# Antibody mutations at the ThiS interface

The target was the thiamine biosynthesis protein ThiS from Desulfovibrionales.

Target sequence: MRIEVQCFATLASHTPQGGSMDVVEGTTIEKLIEMLNIDKNEVRLVFVNGKNQADWSFRIHPGDRIGIFPPVGGG

Starting antibody Fv, numbered sequentially along each chain: VH: QVQLQQPGADLVRPGVSVKLSCKASGYDFTNSYINWVKQRPGQGLEWIGMIYVYKDEIRLSQKFKDKATLTVDKSSSTAYMQLSSPTSEDSAVYYCARDDDDEGVMLYWGQGTLVTVSA VL: DIVLTQSPASLTVSLGQRATISCRASKSLDLFDVEFLEWYQQKPGQPPKLLIYRADNLASGIPARFSGSGSRTDFTLTINPVEADDVATYYCQQESDDSVTFGGGTKLEIK

Structure prediction before any mutation:
């Protein structure tokens, strides 16, 4: 399934080329962070379709827009 | 219950550095973000900076880069802000504030310390 | 630094009426469909109290008569209906870049 991903600030280089990627059905936020080679201790907030998802066991759905933010500041 | 305890007042001589304390309780201090906010009498709020306690990572407002130093003592669950070379412009209430675990916004605030710099 | 301009600087409303407070940012606060703007209430001698986060989310324990709206550069705090306990100064705050800035404040009075 296809999702959109944007990583911000110190995490910006982890953004997939073209801002999207394919994942298998049932992929969680925690698994996505791992797939992007991000240390989860460097992640403060994850937004799904503009809404913060504090439960990283949340299963991502087709077409979801995922924003990943580090501990300090937005931009 | 999350609580941030600050001394109510501190009287400071010009040029003598002062270290303000913010003692945290009721949560995991080491995995938290502590902000410092200045408010001069009758005026608005100014963000000084924040410290991510887990990594000792600091971000300071450019205005306070040479004025404020942020530190933590993990063993006492206390955050500190030191004001260097205080002047009358530094007379203000200084708040510490902790980000909410889930939303990352300044939800929990100390009562503030009134700093008075006098001759 | 992003400048936040609040208007009006003060307003007087009757009990039971609607109060509307505006916050305008010098730069868009939108990052990937998220609006990084907060609203606070402050009474004399007290710390600020979070009302609204990320433009339109009601903070825990805040009455539903407080609401936030807006996007990008234009944001509004609405209090409806206004109650006596709402006499305070209200501040907007942005966190969309690597610094945090506050608006100048709006003082609400009841008449």
């Amino acid at each position: 399934m296809r999702i959109e991903v944007q990583c911000f600030a110190t995490l910006a280089s982890h953004t997939p080329q073209g801002g999207s990627m394919d994942v298998v059905e049932g992929t969680t936020i925690e698994k996505l962070i791992e797939m992007l080679n991000i240390d989860k201790n460097e992640v403060r907030l994850v937004f799904v379709n503009g809404k913060n998802q504090a439960d990283w066991s949340f299963r991502i759905h087709p077409g979801d827009r995922i924003g990943i933010f580090p501990p300090v500041g937005g931009g | 219950q999350v609580q941030l305890q600050q001394p109510g007042a501190d009287l400071v001589r010009p040029g003598v550095s002062v270290k303000l304390s913010c003692k945290a309780s009721g949560y995991d201090f080491t995995n938290s973000y502590i902000n410092w906010v200045k408010q001069r009498p009758g005026q608005g709020l100014e963000w000084i900076g924040m410290i991510y306690v887990y990594k000792d990572e600091i971000r300071l407002s450019q205005k306070f880069k040479d004025k404020a130093t942020l530190t933590v003592d993990k063993s006492s669950s206390t955050a500190y802000m030191q004001l260097s070379s205080p002047t009358s412009e530094d007379s203000a209430v200084y708040y510490c504030a902790r980000d909410d675990d889930d939303e990352g916004v300044m939800l929990y605030w100390g009562q503030g310390t009134l700093v008075t710099v006098s001759a | 630094d992003i400048v936040l301009t609040q208007s009006p600087a003060s307003l007087t409303v009757s009990l039971g009426q609607r109060a509307t407070i505006s916050c305008r940012a010098s730069k868009s606060l939108d990052l990937f469909d998220v609006e990084f703007l907060e609203w606070y209430q402050q009474k004399p001698g007290q710390p600020p109290k979070l009302l609204i986060y990320r433009a339109d989310n009601l903070a825990s324990g805040i009455p539903a008569r407080f609401s936030g709206s807006g996007s990008r550069t234009d944001f509004t705090l609405t209090i409806n209906p206004v109650e006596a306990d709402d006499v305070a100064t209200y501040y907007c705050q942005q966190e969309s870049d690597d610094s945090v800035t506050f608006g100048g404040g709006t003082k609400l009075e009841i008449k």

All structures and changes in binding described here were computed, and none was checked by experiment.

## The light-chain contacts and the target's Arg44

We began with light-chain glutamine in place of Phe36 and glycine in place of Glu95. This candidate was predicted to bind worse and was dropped. Phe36 had rested against the target's Phe47 and Phe69, whereas glutamine hydrogen-bonded to the backbone of its Gly75. Position 95 only grazed the target's glycine tail either way. The new bond may have been poor compensation for lost aromatic packing.

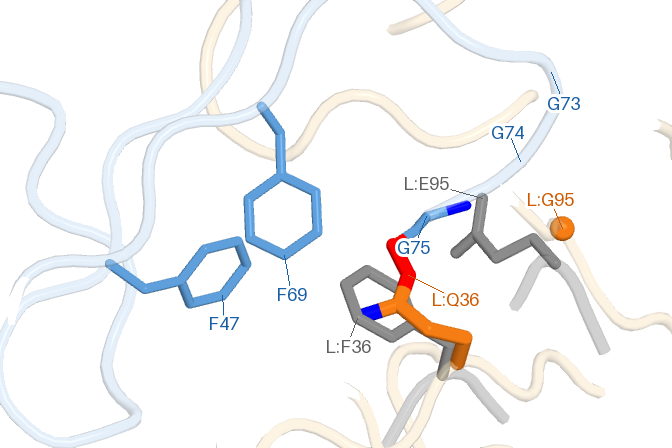
Light-chain Gln36 and Gly95 near target Phe47, Phe69 and Gly73–Gly75, with old side chains gray, new ones orange and target residues blue. Only one of the repeated predictions is pictured each time, with dashes for its possible hydrogen bonds; some don't hold up in repeat predictions, and the text doesn't count them.

Next came heavy-chain arginine in place of Tyr54 and glutamate in place of Asp99. Predicted binding was stronger, and this became the baseline. Position 54 still just brushed the target's Asn41. Asp99 had hardly reached the target's Arg44, but glutamate, one carbon longer, formed a salt bridge with it, the likelier source of the gain.

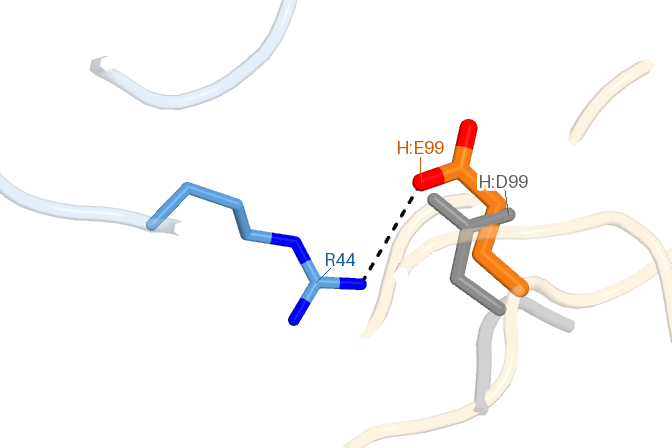
Heavy-chain glutamate in place of Asp99, with target Arg44.

## The light-chain aromatics

With light-chain leucine in place of Phe32 and asparagine in place of Phe36, the antibody was predicted to bind far worse, so the baseline stayed. In CDR-L1, Phe32 had lain across the target's strands at Glu4, Gln6, Phe8, Arg65 and Ile66, while Phe36 met its Phe47 and Phe69. The mutant could not be placed reliably, leaving its contacts unknown.

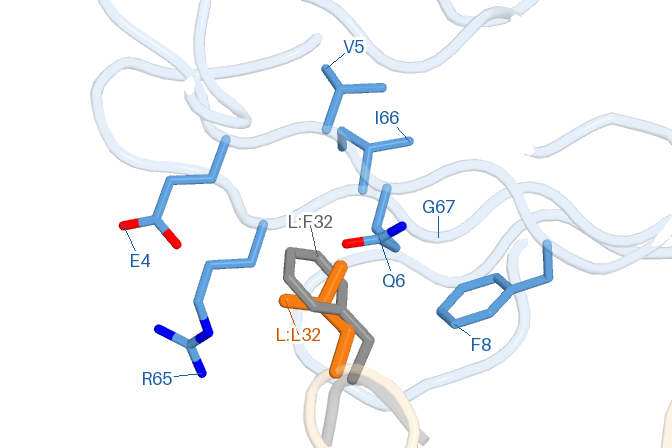
Light-chain leucine in place of Phe32, with target Gln6, Phe8, Arg65 and Ile66.

Light-chain isoleucine in place of Phe32, with tyrosine in place of Phe36, was predicted to be strongly deleterious and was discarded. Again the modelled arrangement was uncertain. Keeping a ring at 36 was not enough; perhaps branched isoleucine could not cover the same flat surface, or tyrosine's hydroxyl did not fit.

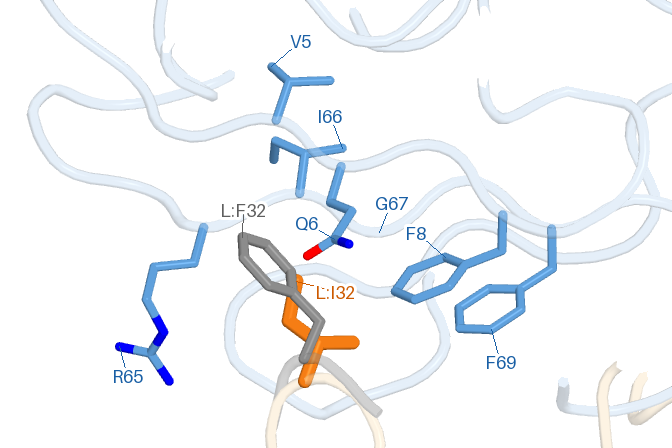
Light-chain isoleucine in place of Phe32, with target Gln6, Phe8, Arg65 and Phe69.

## Around the target's charged residues

We then tried phenylalanine in place of heavy-chain Tyr33 and isoleucine in place of light-chain Asp33. Predicted binding was weaker, and neither was kept. Phenylalanine preserved the tyrosine's contacts with the target's Arg44 and Pro71. Isoleucine leaned on the target's Asn49, Gly50 and Arg65 but gave up the salt bridge to Arg65, plausibly the greater cost.

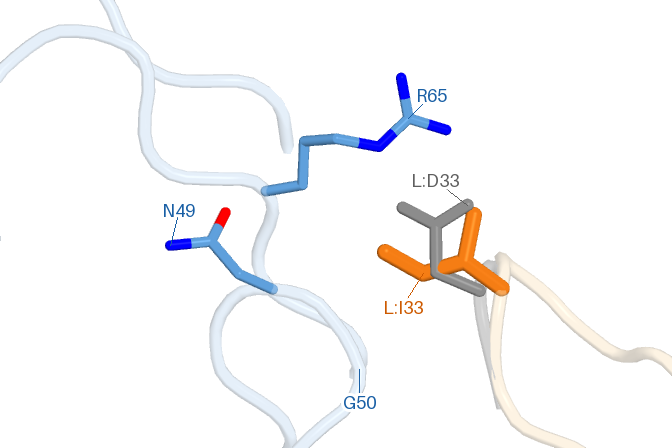
Light-chain isoleucine in place of Asp33, with target Asn49, Gly50 and Arg65.

Heavy-chain arginine in place of Lys55 and valine in place of Glu103 gave much weaker predicted binding, leaving the baseline unchanged. Arginine retained lysine's salt bridge to the target's Glu42. Valine, however, only skimmed the target's Leu45 and lost glutamate's hydrogen bond and packing with its Asn52. Heavy-chain Asp101 also lost its backbone bond to the target's Arg44, suggesting that CDR-H3 had shifted.

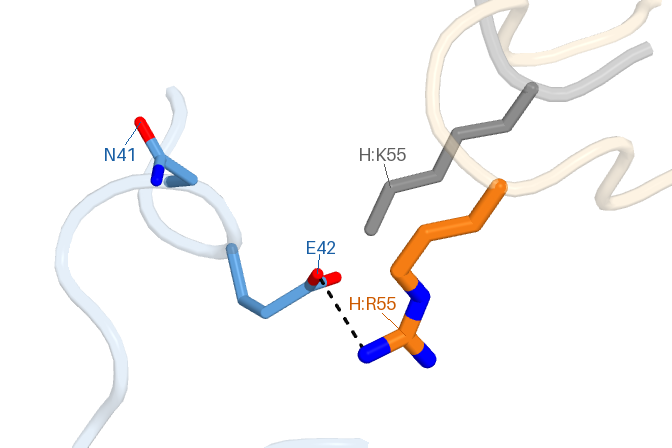
Heavy-chain arginine in place of Lys55, with target Asn41 and Glu42.

A candidate with aspartate in place of heavy-chain Tyr33 and alanine in place of light-chain Val34 was predicted to bind worse and was set aside. Aspartate still touched the target's Pro71, but lost the ring's contact with Arg44 and formed no salt bridge instead. Alanine kept the target's Phe47 but lost Gly50. New CDR-H2 contacts with the target's Asn41 apparently did not offset the smaller side chains.

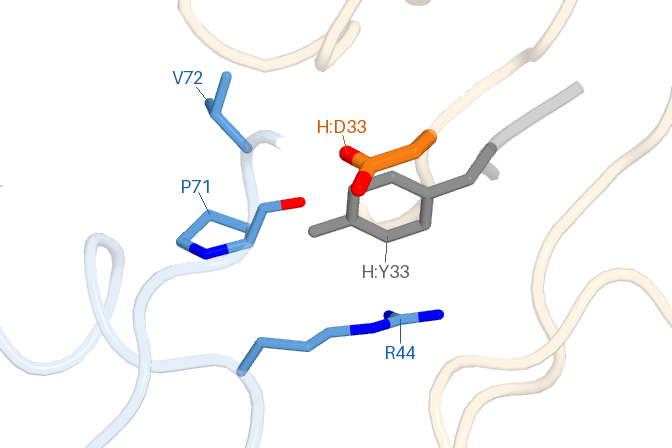
Heavy-chain aspartate in place of Tyr33, with target Arg44, Pro71 and Val72.

Tyrosine in place of heavy-chain Glu57, together with alanine in place of light-chain Ser96, was predicted to be beneficial and gave us a new baseline. Neither old residue had a persistent contact in the preceding baseline. Tyrosine settled against the target's Pro71, which heavy-chain Tyr52 relinquished, while alanine lightly touched the target's Gly74 and Gly75. Aromatic rings suit proline, and removing an acid once close to the target's Glu42 may also have helped.

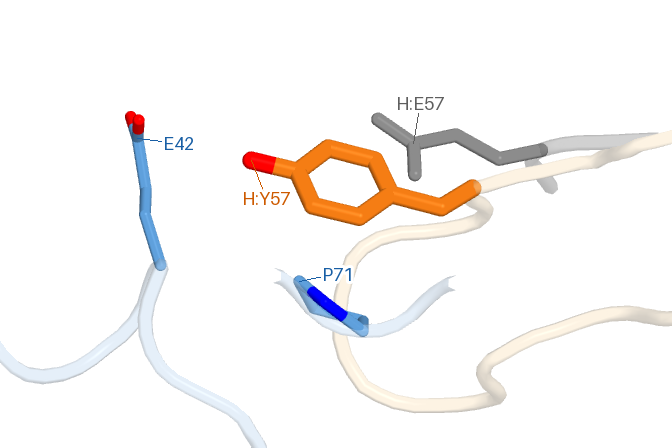
Heavy-chain tyrosine in place of Glu57, with target Glu42 and Pro71.

## CDR-H3 and the light-chain loops

For tyrosine in place of heavy-chain Asp101 and serine in place of light-chain Arg54, predicted binding was far weaker, and we kept neither. The backbone hydrogen bond from position 101 to the target's Arg44 survived. Serine, though, lost arginine's contact with the target's Phe47, and heavy-chain Glu103 no longer nestled against its Asn52. Removing negative charge near the target's Arg44 could have added to the damage.

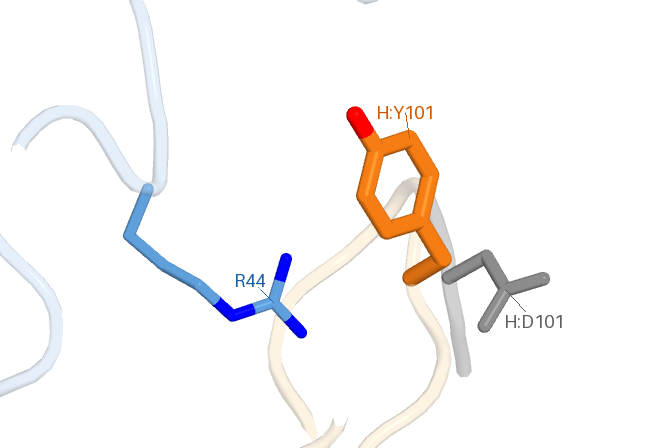
Heavy-chain tyrosine in place of Asp101, with target Arg44.

Restoring aspartate in place of heavy-chain Glu99, with glutamate in place of light-chain Asp33, was predicted to be deleterious, so the baseline held. The light-chain salt bridge to the target's Arg65 persisted, while the heavy-chain bridge to its Arg44 disappeared. That supported the idea that position 99 needed reach as well as charge.

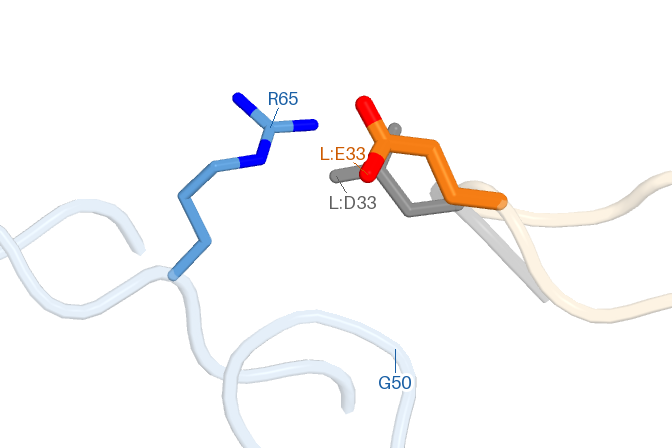
Light-chain glutamate in place of Asp33, with target Gly50 and Arg65.

We next examined glutamate in place of heavy-chain Gly104 and asparagine in place of light-chain Asp97. The candidate was predicted to bind much worse and was dropped. Position 97 remained marginal at the target's tail. Where glycine had scarcely met the target's Arg44 and Leu45, glutamate pressed against both and formed a salt bridge with Arg44. But heavy-chain Asp100 and Asp101 lost their backbone bonds to that arginine, suggesting that the added bulk displaced the loop.

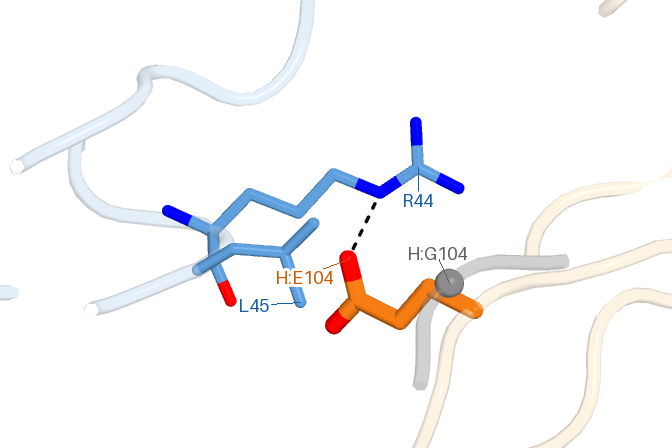
Heavy-chain glutamate in place of Gly104, with target Arg44 and Leu45.

Light-chain lysine in place of Leu31 and asparagine in place of Phe32 were predicted to be strongly deleterious together and went no further. Lysine retained leucine's contacts with the target's Phe8 and Phe69. Asparagine hydrogen-bonded to the target's Arg65 but no longer covered its Gln6 or Ile66. Polar side chains probably suited this largely hydrophobic patch poorly.

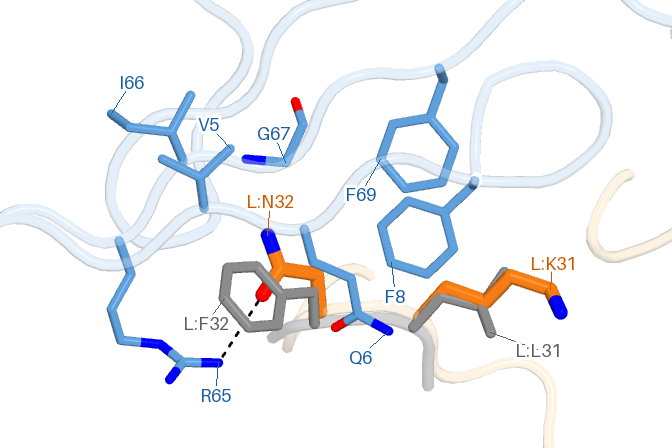
Light-chain Lys31 and Asn32 in place of leucine and phenylalanine, with target Gln6, Phe8, Arg65 and Phe69.

With light-chain leucine in place of Asp33 and histidine in place of Asp98, predicted binding was weaker, and the baseline remained. Leucine lay against the target's Arg65 but could not pair with its charge, the more evident loss. Position 98 merely exchanged a glancing contact with the target's Gly75 for one with Val72.

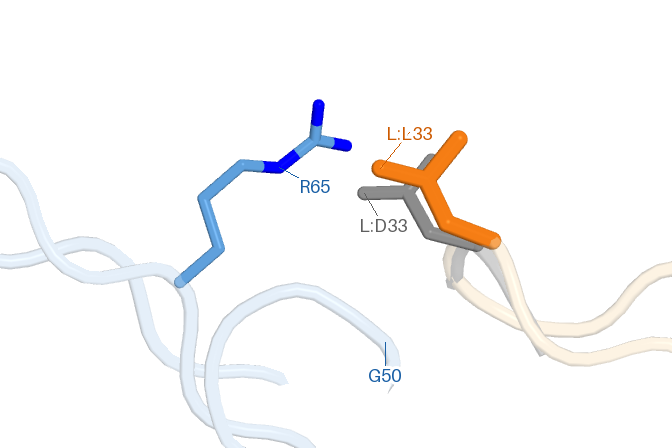
Light-chain leucine in place of Asp33, with target Gly50 and Arg65.

Heavy-chain asparagine in place of Asp56 and alanine in place of Gly104 produced a candidate predicted to bind better, which became the baseline. Position 56 had no lasting target contact before or after. Alanine fitted against the target's Arg44 and Leu45, and its backbone hydrogen-bonded to that of the target's Gly75. Heavy-chain Met50 also gained contact with the target's Gly73. A methyl group seemed to fill space that glutamate had overcrowded.

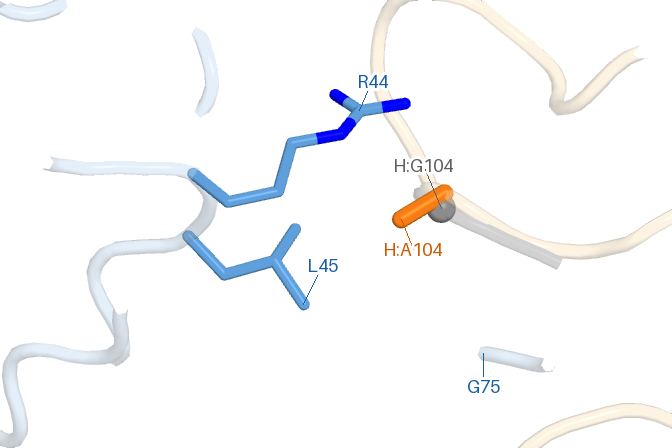
Heavy-chain alanine in place of Gly104, with target Arg44, Leu45 and Gly75.

Light-chain threonine in place of Phe32 and tyrosine in place of Arg54 gave weaker predicted binding and were not retained. Tyrosine maintained contact with the target's Phe47. Threonine kept the target's Phe8 and Gly67 and reached Phe69, but lost Gln6, Arg65 and Ile66, presumably being too small to span them.

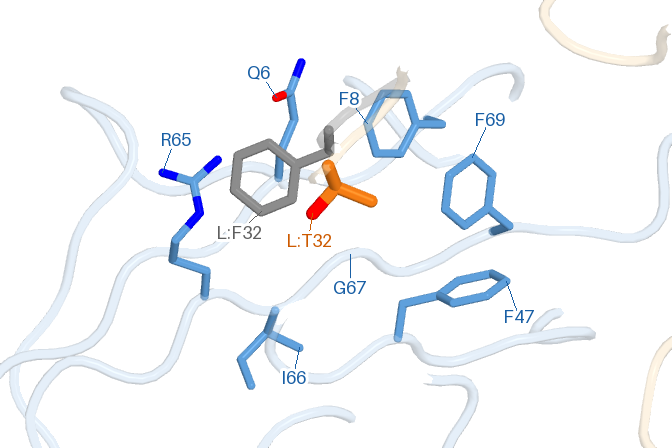
Light-chain threonine in place of Phe32, with target Gln6, Phe8, Arg65, Gly67 and Phe69.

## The whole interface

The best design carried heavy-chain Arg54, Asn56, Tyr57, Glu99 and Ala104, plus light-chain Ala96. It was predicted to bind far better than the starting antibody, with a confidently modelled interface.

Final sequence: VH: QVQLQQPGADLVRPGVSVKLSCKASGYDFTNSYINWVKQRPGQGLEWIGMIYVRKNYIRLSQKFKDKATLTVDKSSSTAYMQLSSPTSEDSAVYYCAREDDDEAVMLYWGQGTLVTVSA VL: DIVLTQSPASLTVSLGQRATISCRASKSLDLFDVEFLEWYQQKPGQPPKLLIYRADNLASGIPARFSGSGSRTDFTLTINPVEADDVATYYCQQEADDSVTFGGGTKLEIK

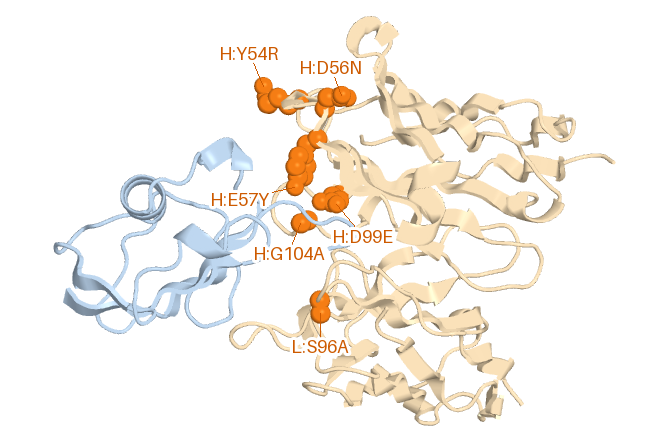
The final complex, with the target pale blue, the antibody pale orange and side chains differing from the start as orange spheres.

Because mutations came in pairs, preferences at single positions remained inferences. On the light chain, the predictions favored phenylalanines at 32 and 36, flanked by hydrophobic Leu31 and Val34, covering the target's Phe8, Phe47 and Phe69. They also favored Arg54 against the target's Phe47 and an acid at 33 for its Arg65.

On the heavy chain, they favored tyrosines at 33 and 57 against the target's Pro71, a long acid at 99 for its Arg44, and a hydrogen-bonding side chain at 103 for its Asn52. Small Ala104 sat beside the target's Arg44 and Leu45, while both chains held the target's glycine tail through hydrogen bonds to its backbone.

The predictions argued against shrinking the interface aromatics, trading salt bridges for hydrophobic contact, or crowding CDR-H3 at the expense of its backbone bonds to the target's Arg44.